# Antibody Fv variants against a 7TM-DISM receptor extracellular domain-containing protein

The target was a 7TM-DISM receptor extracellular domain-containing protein from Gammaproteobacteria.

Target sequence: MPLLISLLLLMLSLGTQAEEIPDNEVLTLDDPIPGSLYLEFTDADDLLPKIGDFKIISSLFMSNQLGERWATMTILNQSSSQRLLDRKYIVALFADGEKRHPVDIEHTFYGKEQITLIINFGKSKFPILRTEVRN

Starting Fv, numbered sequentially along each chain: VH: QVQLVQSGAEVKKPGSSVKVSCKASGGSFLISRNSWVRQAPGQGLEYLGWIFPVLDETKYNEKFKGRVTITADKSTSTAYMELSSLRSEDTAVYYCARFYDYYSGRKDRDYWGQGTMVTVSS VL: DVVMTQSPLSLPVTLGQPASISCRSSQSLLLVNGNNDLYWFQQRPGQSPRRLIYKASKRASGVPDRFSGSGSGTDFTLKISRVEAEDVGVYYCMQYLRQIATFGQGTKLEIK

Backbone model:
């Protein structure tokens, strides 16, 4: 019995699940947008951030052939306490003037913690121009 | 399909260095954290650190800071872990792993390499 | 540093009987959103580890429902409702606070 069980266990392969990513879902970095393009369509004073917990350190924009628009974002919690980052705190401005929250994001930051997240903003024919924090 | 394939077993002398490779299959290498974990014979798991290739961002377990260096070659989708000033207690199986898959939106999946045995003999 | 302490370290179990593994953290793993940053891994003999439980209580993809996780703050439990032969291996709890993991010592589950 023990010898047979040991032999069977030795024949077991890796239990990790293999997953294939179709080529059209592969994210690539977007080309830099030439110059600054400003799409002014509302009073920006209504969107002025308050002294807030979160600060965007950097954003790298990405997309795939399905038209999904993503960003790699490095975000700092400026508070000394834990804070929850959810969809409502992040906004992306698209080249057609649309502003969107992320599709699905929730992440807890320790005080003064800096975290890099990969954030999905959904499908669009237009690239992301910039990202902002709304506090 | 996501696969992590590691370099082969190595035998090293004390005081030398070892560099273990981890080649990823698939197009998600740039945006996936590549973590490194080791396991001494008959012992538990010990975390070394990670690299996030798109940013060349790294973070190391303080226990290994100064001895461990994790790098990535984006052109070959390969991560590397180098451990210097080897001692007999560094004898272990070294794993690369991916715990967080932001690309698929599935945080309940993990992927592991097959492990690389590193033996440090006096 | 967050220290993870498991008990027991060795767990002989009769096939078909329940098993329970405890994990204690030196600091709270409870996050402000109510989740706990606690994970359970299984390593079968001769294999790489695989994740069983994430966020203390959620089963990873492909994990049988006989595995369950519970607990909050500093005390956590992994339960197997009916142990099967394929469950032989070493079980680890893990925390991932501040993006650096630490593991418990491991609990070796064996069939009596």
């Amino acid at each position: 019995m023990p010898l047979l069980i040991s032999l069977l266990l030795l024949m077991l392969s890796l239990g990790t699940q293999a997953e294939e990513i179709p080529d059209n879902e592969v994210l690539t970095l977007d080309d830099p947008i030439p110059g600054s393009l400003y799409l002014e369509f509302t009073d920006a004073d209504d969107l002025l951030p308050k002294i807030g917990d979160f600060k965007i350190i950097s954003s790298l924009f990405m997309s795939n052939q399905l038209g999904e628009r993503w960003a790699t974002m490095t975000i700092l919690n400026q508070s000394s306490s834990q804070r929850l980052l959810d969809r409502k705190y992040i906004v992306a401005l698209f080249a057609d003037g649309e502003k969107r929250h992320p599709v699905d994001i929730e992440h807890t930051f320790y005080g003064k913690e800096q975290i890099t997240l990969i954030i999905n903003f959904g499908k669009s024919k237009f690239p992301i121009l910039r990202t902002e924090v709304r506090n | 399909q996501v696969q992590l394939v590691q370099s082969g077993a190595e035998v090293k002398k004390p005081g030398s260095s070892v560099k273990v490779s981890c080649k990823a299959s698939g197009g998600s290498f740039l945006i996936s954290r590549n973590s490194w974990v080791r396991q001494a014979p008959g012992q538990g798991l010990e975390y070394l650190g990670w690299i996030f290739p798109v940013l060349d961002e790294t973070k190391y377990n303080e226990k290994f800071k100064g001895r461990v260096t994790i790098t990535a070659d984006k052109s070959t989708s390969t991560a590397y872990m180098e451990l210097s000033s080897l001692r007999s207690e560094d004898t272990a199986v070294y794993y690369c792993a991916r715990f967080y898959d932001y690309y698929s939106g599935r945080k309940d999946r993990d992927y592991w390499g097959q492990g690389t045995m590193v033996t440090v003999s006096s | 540093d967050v220290v993870m302490t498991q008990s027991p370290l060795s767990l002989p179990v009769t096939l078909g009987q329940p098993a329970s593994i405890s994990c204690r953290s030196s600091q709270s793993l409870l996050l402000v959103n109510g989740n706990n940053d606690l994970y359970w891994f299984q390593q079968r003999p001769g294999q790489s580890p695989r994740r069983l439980i994430y966020k203390a209580s959620k089963r990873a993809s492909g994990v049988p429902d006989r595995f369950s996780g519970s607990g909050s703050g500093t005390d956590f439990t992994l339960k197997i409702s009916r142990v099967e032969a394929e469950d032989v291996g070493v079980y680890y709890c893990m925390q991932y606070l501040r993006q650096i993991a630490t593991f418990g010592q491991g609990t070796k589950l064996e069939i009596k």

All structures and effects on binding were a prediction model's estimates, and none was measured.

## Trial 1. Heavy-chain Ser28 to Asn

Changing heavy-chain Ser28 to Asn was predicted to help binding greatly relative to the starting design. In CDR-H1, serine had made no steady contact, whereas asparagine hydrogen-bonded to the backbone of target Leu27. Its longer amide side chain probably reached a main-chain group that the short hydroxyl could not. Among other adjustments, heavy-chain Tyr103 gained a hydrogen bond to target Glu68, and heavy-chain Arg33 lost its bond to the backbone of target Thr116. This variant became the running best.

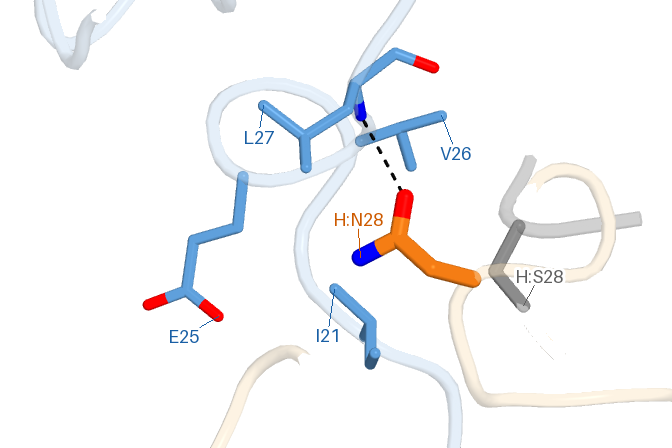
Heavy-chain Ser28 (gray) to Asn (orange), with target Ile21, Glu25, Val26 and Leu27 in blue. Only one of the repeated predictions is pictured each time, with dashes for its possible hydrogen bonds; the text goes by what most predictions agree on, which may be fewer bonds.

## Trial 2. Light-chain Leu97 to Val

Against the running best, light-chain Leu97 to Val gave better predicted binding. Either side chain at this CDR-L3 position packed against target Tyr110, and light-chain Val32 lost its contact with target Leu84. The compact valine may have sat more comfortably beside the aromatic ring, but the contacts did not explain the gain. Val97 joined heavy-chain Asn28 in the running best.

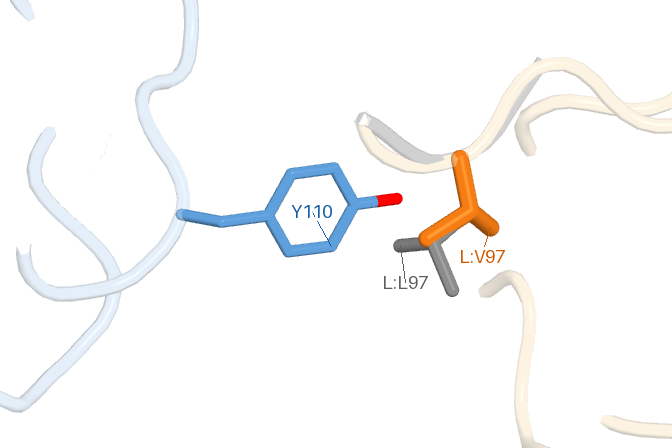
Light-chain Leu97 to Val, with target Tyr110.

## Trial 3. Heavy-chain Arg33 to Ile

The heavy-chain Arg33 to Ile variant was expected to bind far more weakly than the running best. This CDR-H1 arginine had only grazed target Thr116, yet with isoleucine the antibody could not be placed reliably on the target. So faint a contact did not account for the loss, although a long, charged side chain may have supported the neighbouring loops. Arg33 was retained.

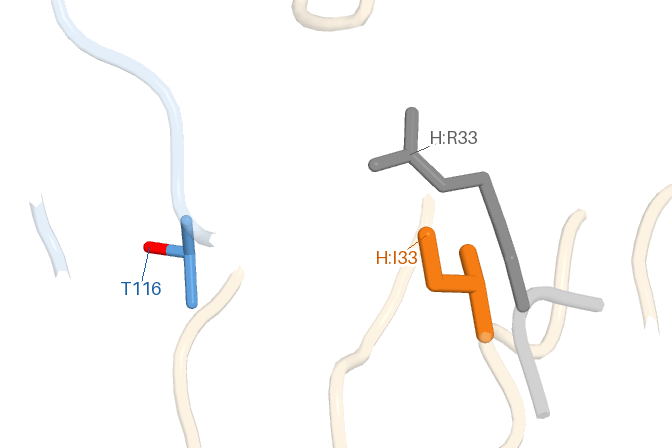
Heavy-chain Arg33 to Ile, with target Thr116.

## Trial 4. Heavy-chain Tyr103 to Phe and light-chain Arg98 to Lys

Changing heavy-chain Tyr103 to Phe together with light-chain Arg98 to Lys was predicted to hurt binding. In CDR-H3, tyrosine had rested against target Glu25, Glu68 and Trp70 and hydrogen-bonded to Glu68. Phenylalanine, lacking the hydroxyl, lay against target Trp70 and Ile118. In CDR-L3, lysine preserved arginine's packing against target Tyr110 but not its hydrogen bond to the backbone of target Gly111. Either polar loss could have been responsible, and neither mutation was kept.

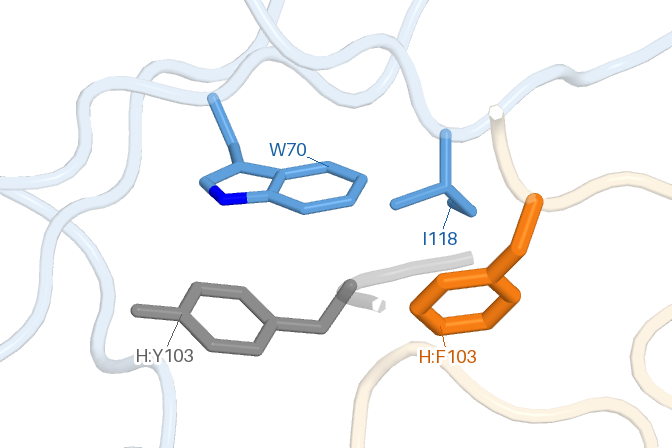
Heavy-chain Tyr103 to Phe, with target Trp70 and Ile118 and the old binder overlaid on the new pose.

## Trial 5. Heavy-chain Asn28 to Leu and light-chain Arg98 to Asn

Compared with the running best, heavy-chain Asn28 to Leu with light-chain Arg98 to Asn gave far worse predicted binding. Asn28 had hydrogen-bonded to the target backbone at Glu25 and Leu27 and packed against Val26 between them, while Arg98 had engaged target Tyr110 and Gly111. The variant yielded no dependable model of the complex. Leucine's side chain cannot hydrogen-bond and asparagine lacks arginine's reach, so either could have contributed. Both were discarded.

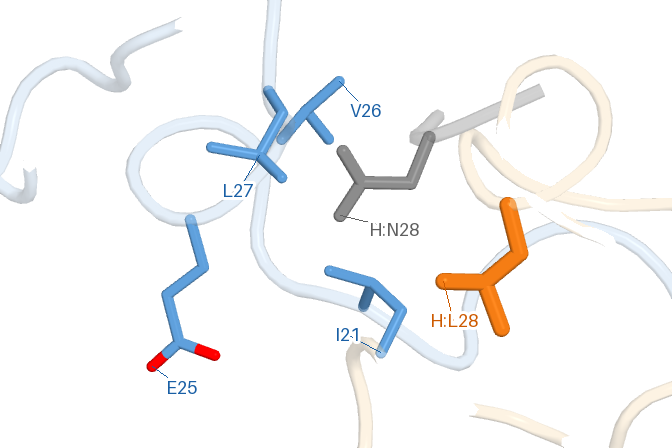
Heavy-chain Asn28 to Leu, with target Ile21, Glu25, Val26 and Leu27.

## Trial 6. Heavy-chain Tyr102 to Gln

The heavy-chain Tyr102 to Gln variant was expected to bind about as well as the running best. The CDR-H3 tyrosine had packed against target Ile118, whereas glutamine found no lasting partner. Heavy-chain Asn28 lost its bond to target Glu25, and light-chain Gln99 gained a hydrogen bond to the backbone of target Gln114. The ring's contact was apparently dispensable or compensated elsewhere. The running best kept Tyr102.

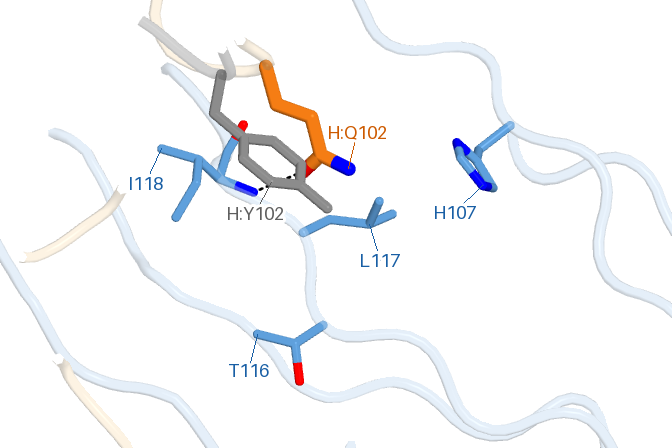
Heavy-chain Tyr102 to Gln, with target His107, Thr116, Leu117 and Ile118.

## Trial 7. Heavy-chain Gly27 to Trp and Tyr102 to Ile

Changing heavy-chain Gly27 to Trp and Tyr102 to Ile was predicted to weaken binding. The CDR-H1 glycine had brushed target Ile21 and Val26, and tryptophan made no steady contact despite its size. Ile102 packed against target Leu117 instead of Ile118, and heavy-chain Tyr103 lost its hydrogen bond to target Glu68. Losing glycine's flexibility or adding a branched residue may have distorted a loop, but the effects could not be separated. Neither mutation was carried forward.

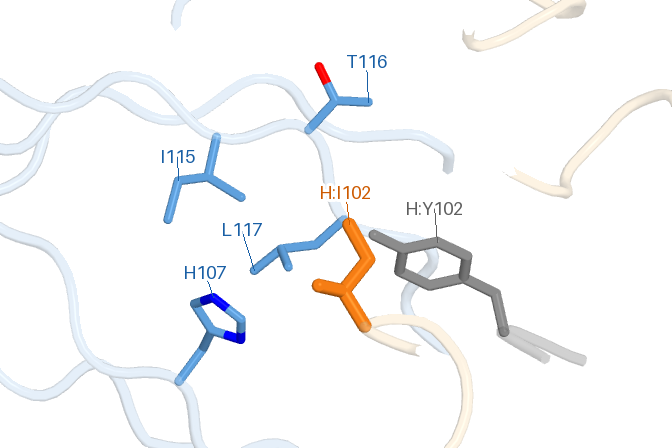
Heavy-chain Tyr102 to Ile, with target His107, Ile115, Thr116 and Leu117 and the old binder overlaid on the new pose.

## Trial 8. Heavy-chain Asn28 to Ile and light-chain Val32 to Ser

Relative to the running best, heavy-chain Asn28 to Ile with light-chain Val32 to Ser gave much poorer computed binding. Isoleucine lost asparagine's bonds to the target backbone and only skimmed target Ile21. In CDR-L1, serine kept valine's main-chain hydrogen bond to target Gln82 but lost the packing against it. The antibody also shifted on the target, breaking CDR-H3 contacts with target Glu25, Glu68 and Ile118. Either mutation may have loosened an anchor, and both were dropped.

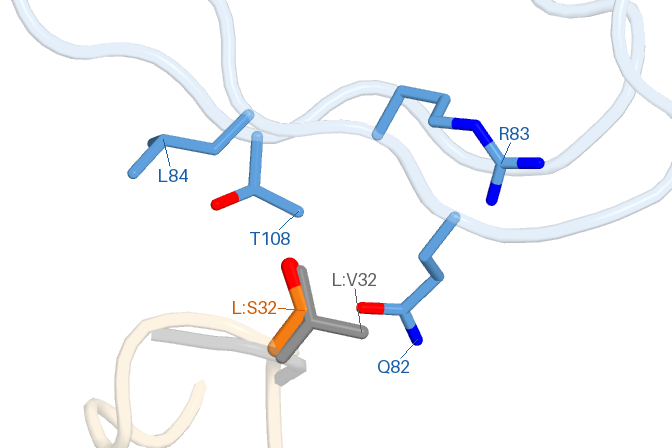
Light-chain Val32 to Ser, with target Gln82, Arg83, Leu84 and Thr108.

## Trial 9. Heavy-chain Ile31 to Tyr

The heavy-chain Ile31 to Tyr variant was expected to bind much more weakly than the running best. This CDR-H1 isoleucine had sat on a hydrophobic patch of target Leu27, Met62 and Ile118. Tyrosine kept those contacts and added a hydrogen bond to the Leu27 backbone, but heavy-chain Asn28 lost its bonds to target Glu25 and Leu27. The larger ring probably displaced the loop, costing more than the new bond provided. Ile31 stayed.

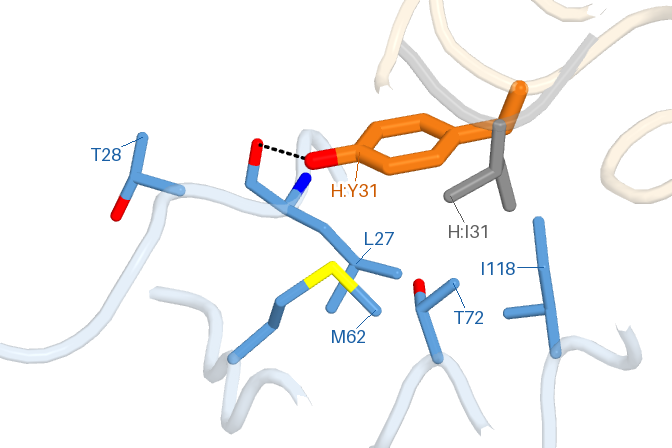
Heavy-chain Ile31 to Tyr, with target Leu27, Thr28, Met62, Thr72 and Ile118.

## Trial 10. Heavy-chain Leu30 to Ile

Changing heavy-chain Leu30 to Ile was predicted to be roughly neutral for binding. The CDR-H1 leucine had lightly touched target Leu27, Thr28, Leu29 and Met62, and isoleucine did the same except at Leu29. This loosely packed position seemed to accept either hydrophobic isomer. The running best was unchanged.

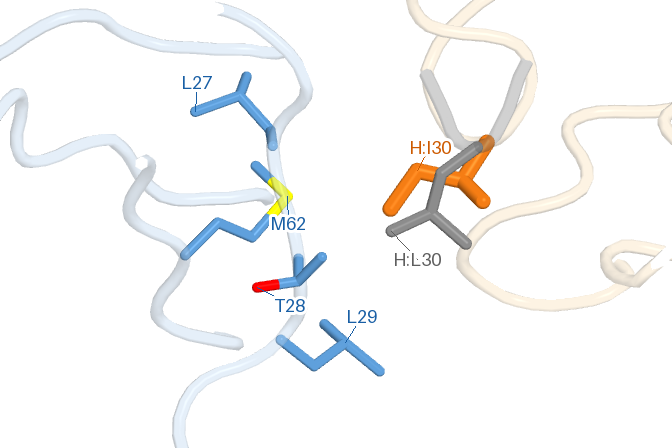
Heavy-chain Leu30 to Ile, with target Leu27, Thr28, Leu29 and Met62.

## Trial 11. Heavy-chain Glu57 to Leu and light-chain Asp37 to Asn

Against the running best, heavy-chain Glu57 to Leu with light-chain Asp37 to Asn gave far worse modelled binding. In CDR-H2, glutamate had hydrogen-bonded to target Thr116, which leucine scarcely reached. In CDR-L1, asparagine formed a hydrogen bond to target Tyr110, which aspartate had only grazed. The lost Thr116 bond or the removal of either negative charge may have outweighed that addition. Neither mutation was kept.

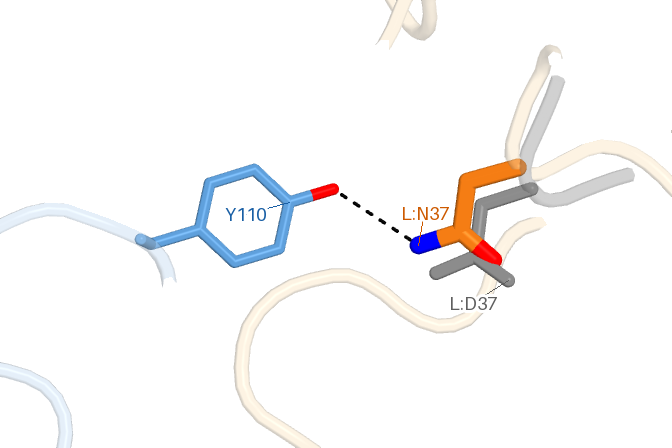
Light-chain Asp37 to Asn, with target Tyr110.

## Trial 12. Light-chain Asp37 to Gly

The light-chain Asp37 to Gly variant was expected to show far weaker binding than the running best. Glycine gave up only a marginal contact with target Tyr110. However, light-chain Arg98 lost its bond to the backbone of target Gly111, and heavy-chain Ile31 came away from target Leu27. These indirect losses suggested that aspartate helped hold the binding loops in shape, which flexible glycine could not do. Asp37 was retained.

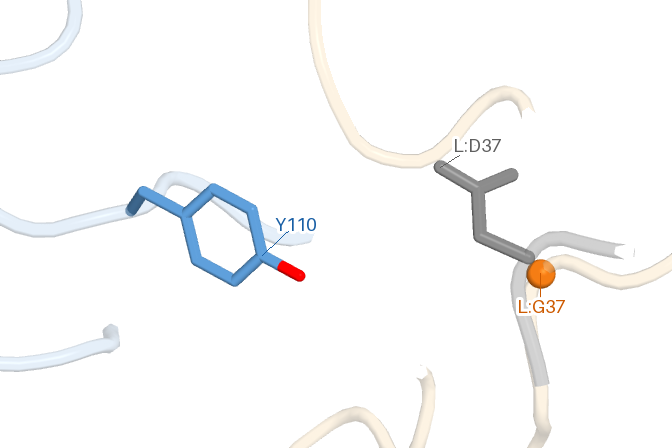
Light-chain Asp37 to Gly, with target Tyr110.

## Trial 13. Heavy-chain Asn28 to Leu and light-chain Asp37 to Ile

Changing heavy-chain Asn28 to Leu and light-chain Asp37 to Ile was predicted to hurt binding severely. No trustworthy arrangement of the complex emerged, so new contacts could not be assigned. Hydrocarbon side chains had replaced both the amide bonded to target Glu25 and Leu27 and the carboxylate near target Tyr110. Either loss might have sufficed, and the running best stood.

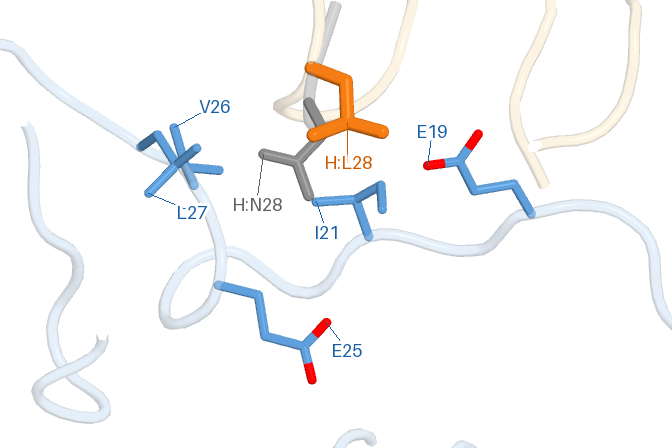
Heavy-chain Asn28 to Leu, with target Glu19, Ile21, Glu25, Val26 and Leu27.

## Trial 14. Heavy-chain Asn28 to Phe and light-chain Asn33 to Tyr

Compared with the running best, heavy-chain Asn28 to Phe with light-chain Asn33 to Tyr gave much worse predicted binding. Asn28 had bonded to the target backbone, while Asn33 in CDR-L1 had packed against target Leu84 and hydrogen-bonded to target Glu106. The variant's position on the target was too uncertain to interpret. A bulky ring plausibly disrupted either polar site, and both mutations were discarded.

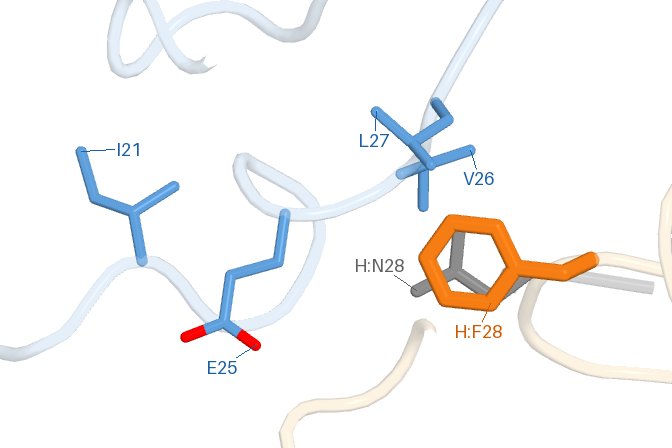
Heavy-chain Asn28 to Phe, with target Ile21, Glu25, Val26 and Leu27.

## Trial 15. Heavy-chain Phe52 to Leu and Tyr100 to Arg

The variant with heavy-chain Phe52 to Leu and Tyr100 to Arg was expected to bind more strongly than the running best. In CDR-H2, leucine covered target Thr116 and Ile118, as phenylalanine had. In CDR-H3, arginine just reached target His107, whereas tyrosine had made no steady contact.

Heavy-chain Arg33 regained its bond to the backbone of target Thr116, and heavy-chain Tyr102 moved its packing from target Ile118 to His107 and Ile115, although heavy-chain Asn28 lost its bond to target Glu25. The loops may have settled better against the target's strands, but neither mutation could be credited alone. Both were kept.

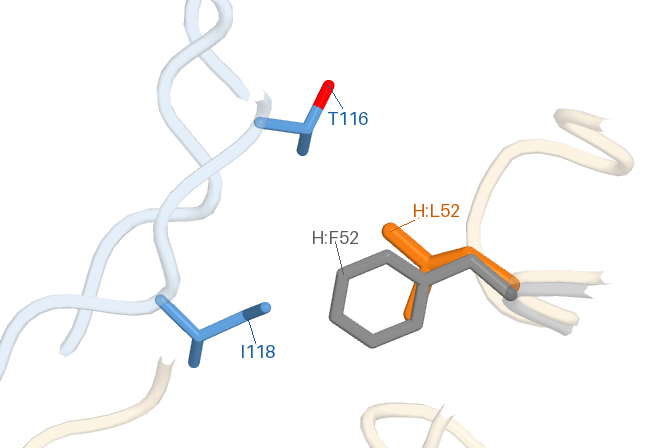
Heavy-chain Phe52 to Leu, with target Thr116 and Ile118.

## The resulting design and the target's preferences

The overall best design carried heavy-chain Ser28 to Asn, Phe52 to Leu and Tyr100 to Arg, with light-chain Leu97 to Val. It was predicted to bind far better than the start, and its interface was modelled with confidence.

Final sequence: VH: QVQLVQSGAEVKKPGSSVKVSCKASGGNFLISRNSWVRQAPGQGLEYLGWILPVLDETKYNEKFKGRVTITADKSTSTAYMELSSLRSEDTAVYYCARFRDYYSGRKDRDYWGQGTMVTVSS VL: DVVMTQSPLSLPVTLGQPASISCRSSQSLLLVNGNNDLYWFQQRPGQSPRRLIYKASKRASGVPDRFSGSGSGTDFTLKISRVEAEDVGVYYCMQYVRQIATFGQGTKLEIK

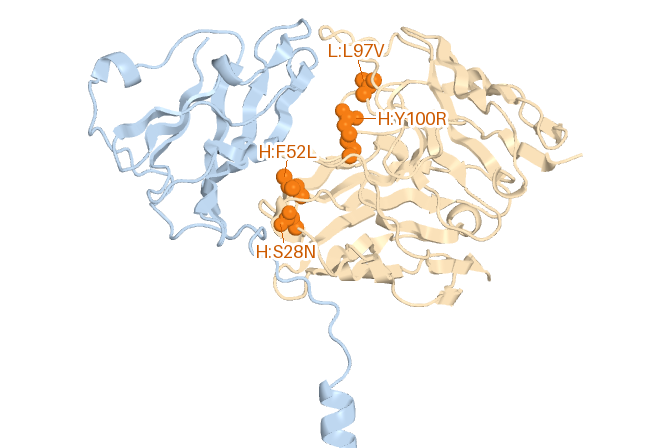
The whole final complex, with the target pale blue, the binder pale orange and side chains that differ from the start as orange spheres.

On the heavy chain, the predictions favored aliphatic side chains at Ile31, Leu52, Val54 and Leu55, covering target Leu27, Leu29, Leu60, Met62 and Ile118. Beside that patch, heavy-chain Arg33 and Glu57 supplied hydrogen bonds to target Thr116. In CDR-H3, Tyr102 and Ser104 paired backbone to backbone with target Ile118, against which Tyr103 packed. Asparagine was strongly favored over serine at heavy-chain position 28, probably for its reach to the target backbone, although it was not among the final model's main contacts.

On the light chain, the predictions favored Leu31, a compact Val97 and a long, hydrogen-bonding Arg98 around target Tyr110. Light-chain Val32 and Asn33 met target Gln82 and Leu84, and the amide-bearing light-chain Gln99 bonded to target Glu113 and Gln114.

The predictions argued against a bulky tyrosine at heavy-chain position 31 and against replacing heavy-chain Arg33 or light-chain Asp37, however faint their direct contacts. Hydrophobic residues at heavy-chain positions 28 and 57 also fared poorly, though only tested alongside other mutations. Overall, the predictions favored moderately sized hydrophobic side chains bordered by polar groups that reached the target's backbone.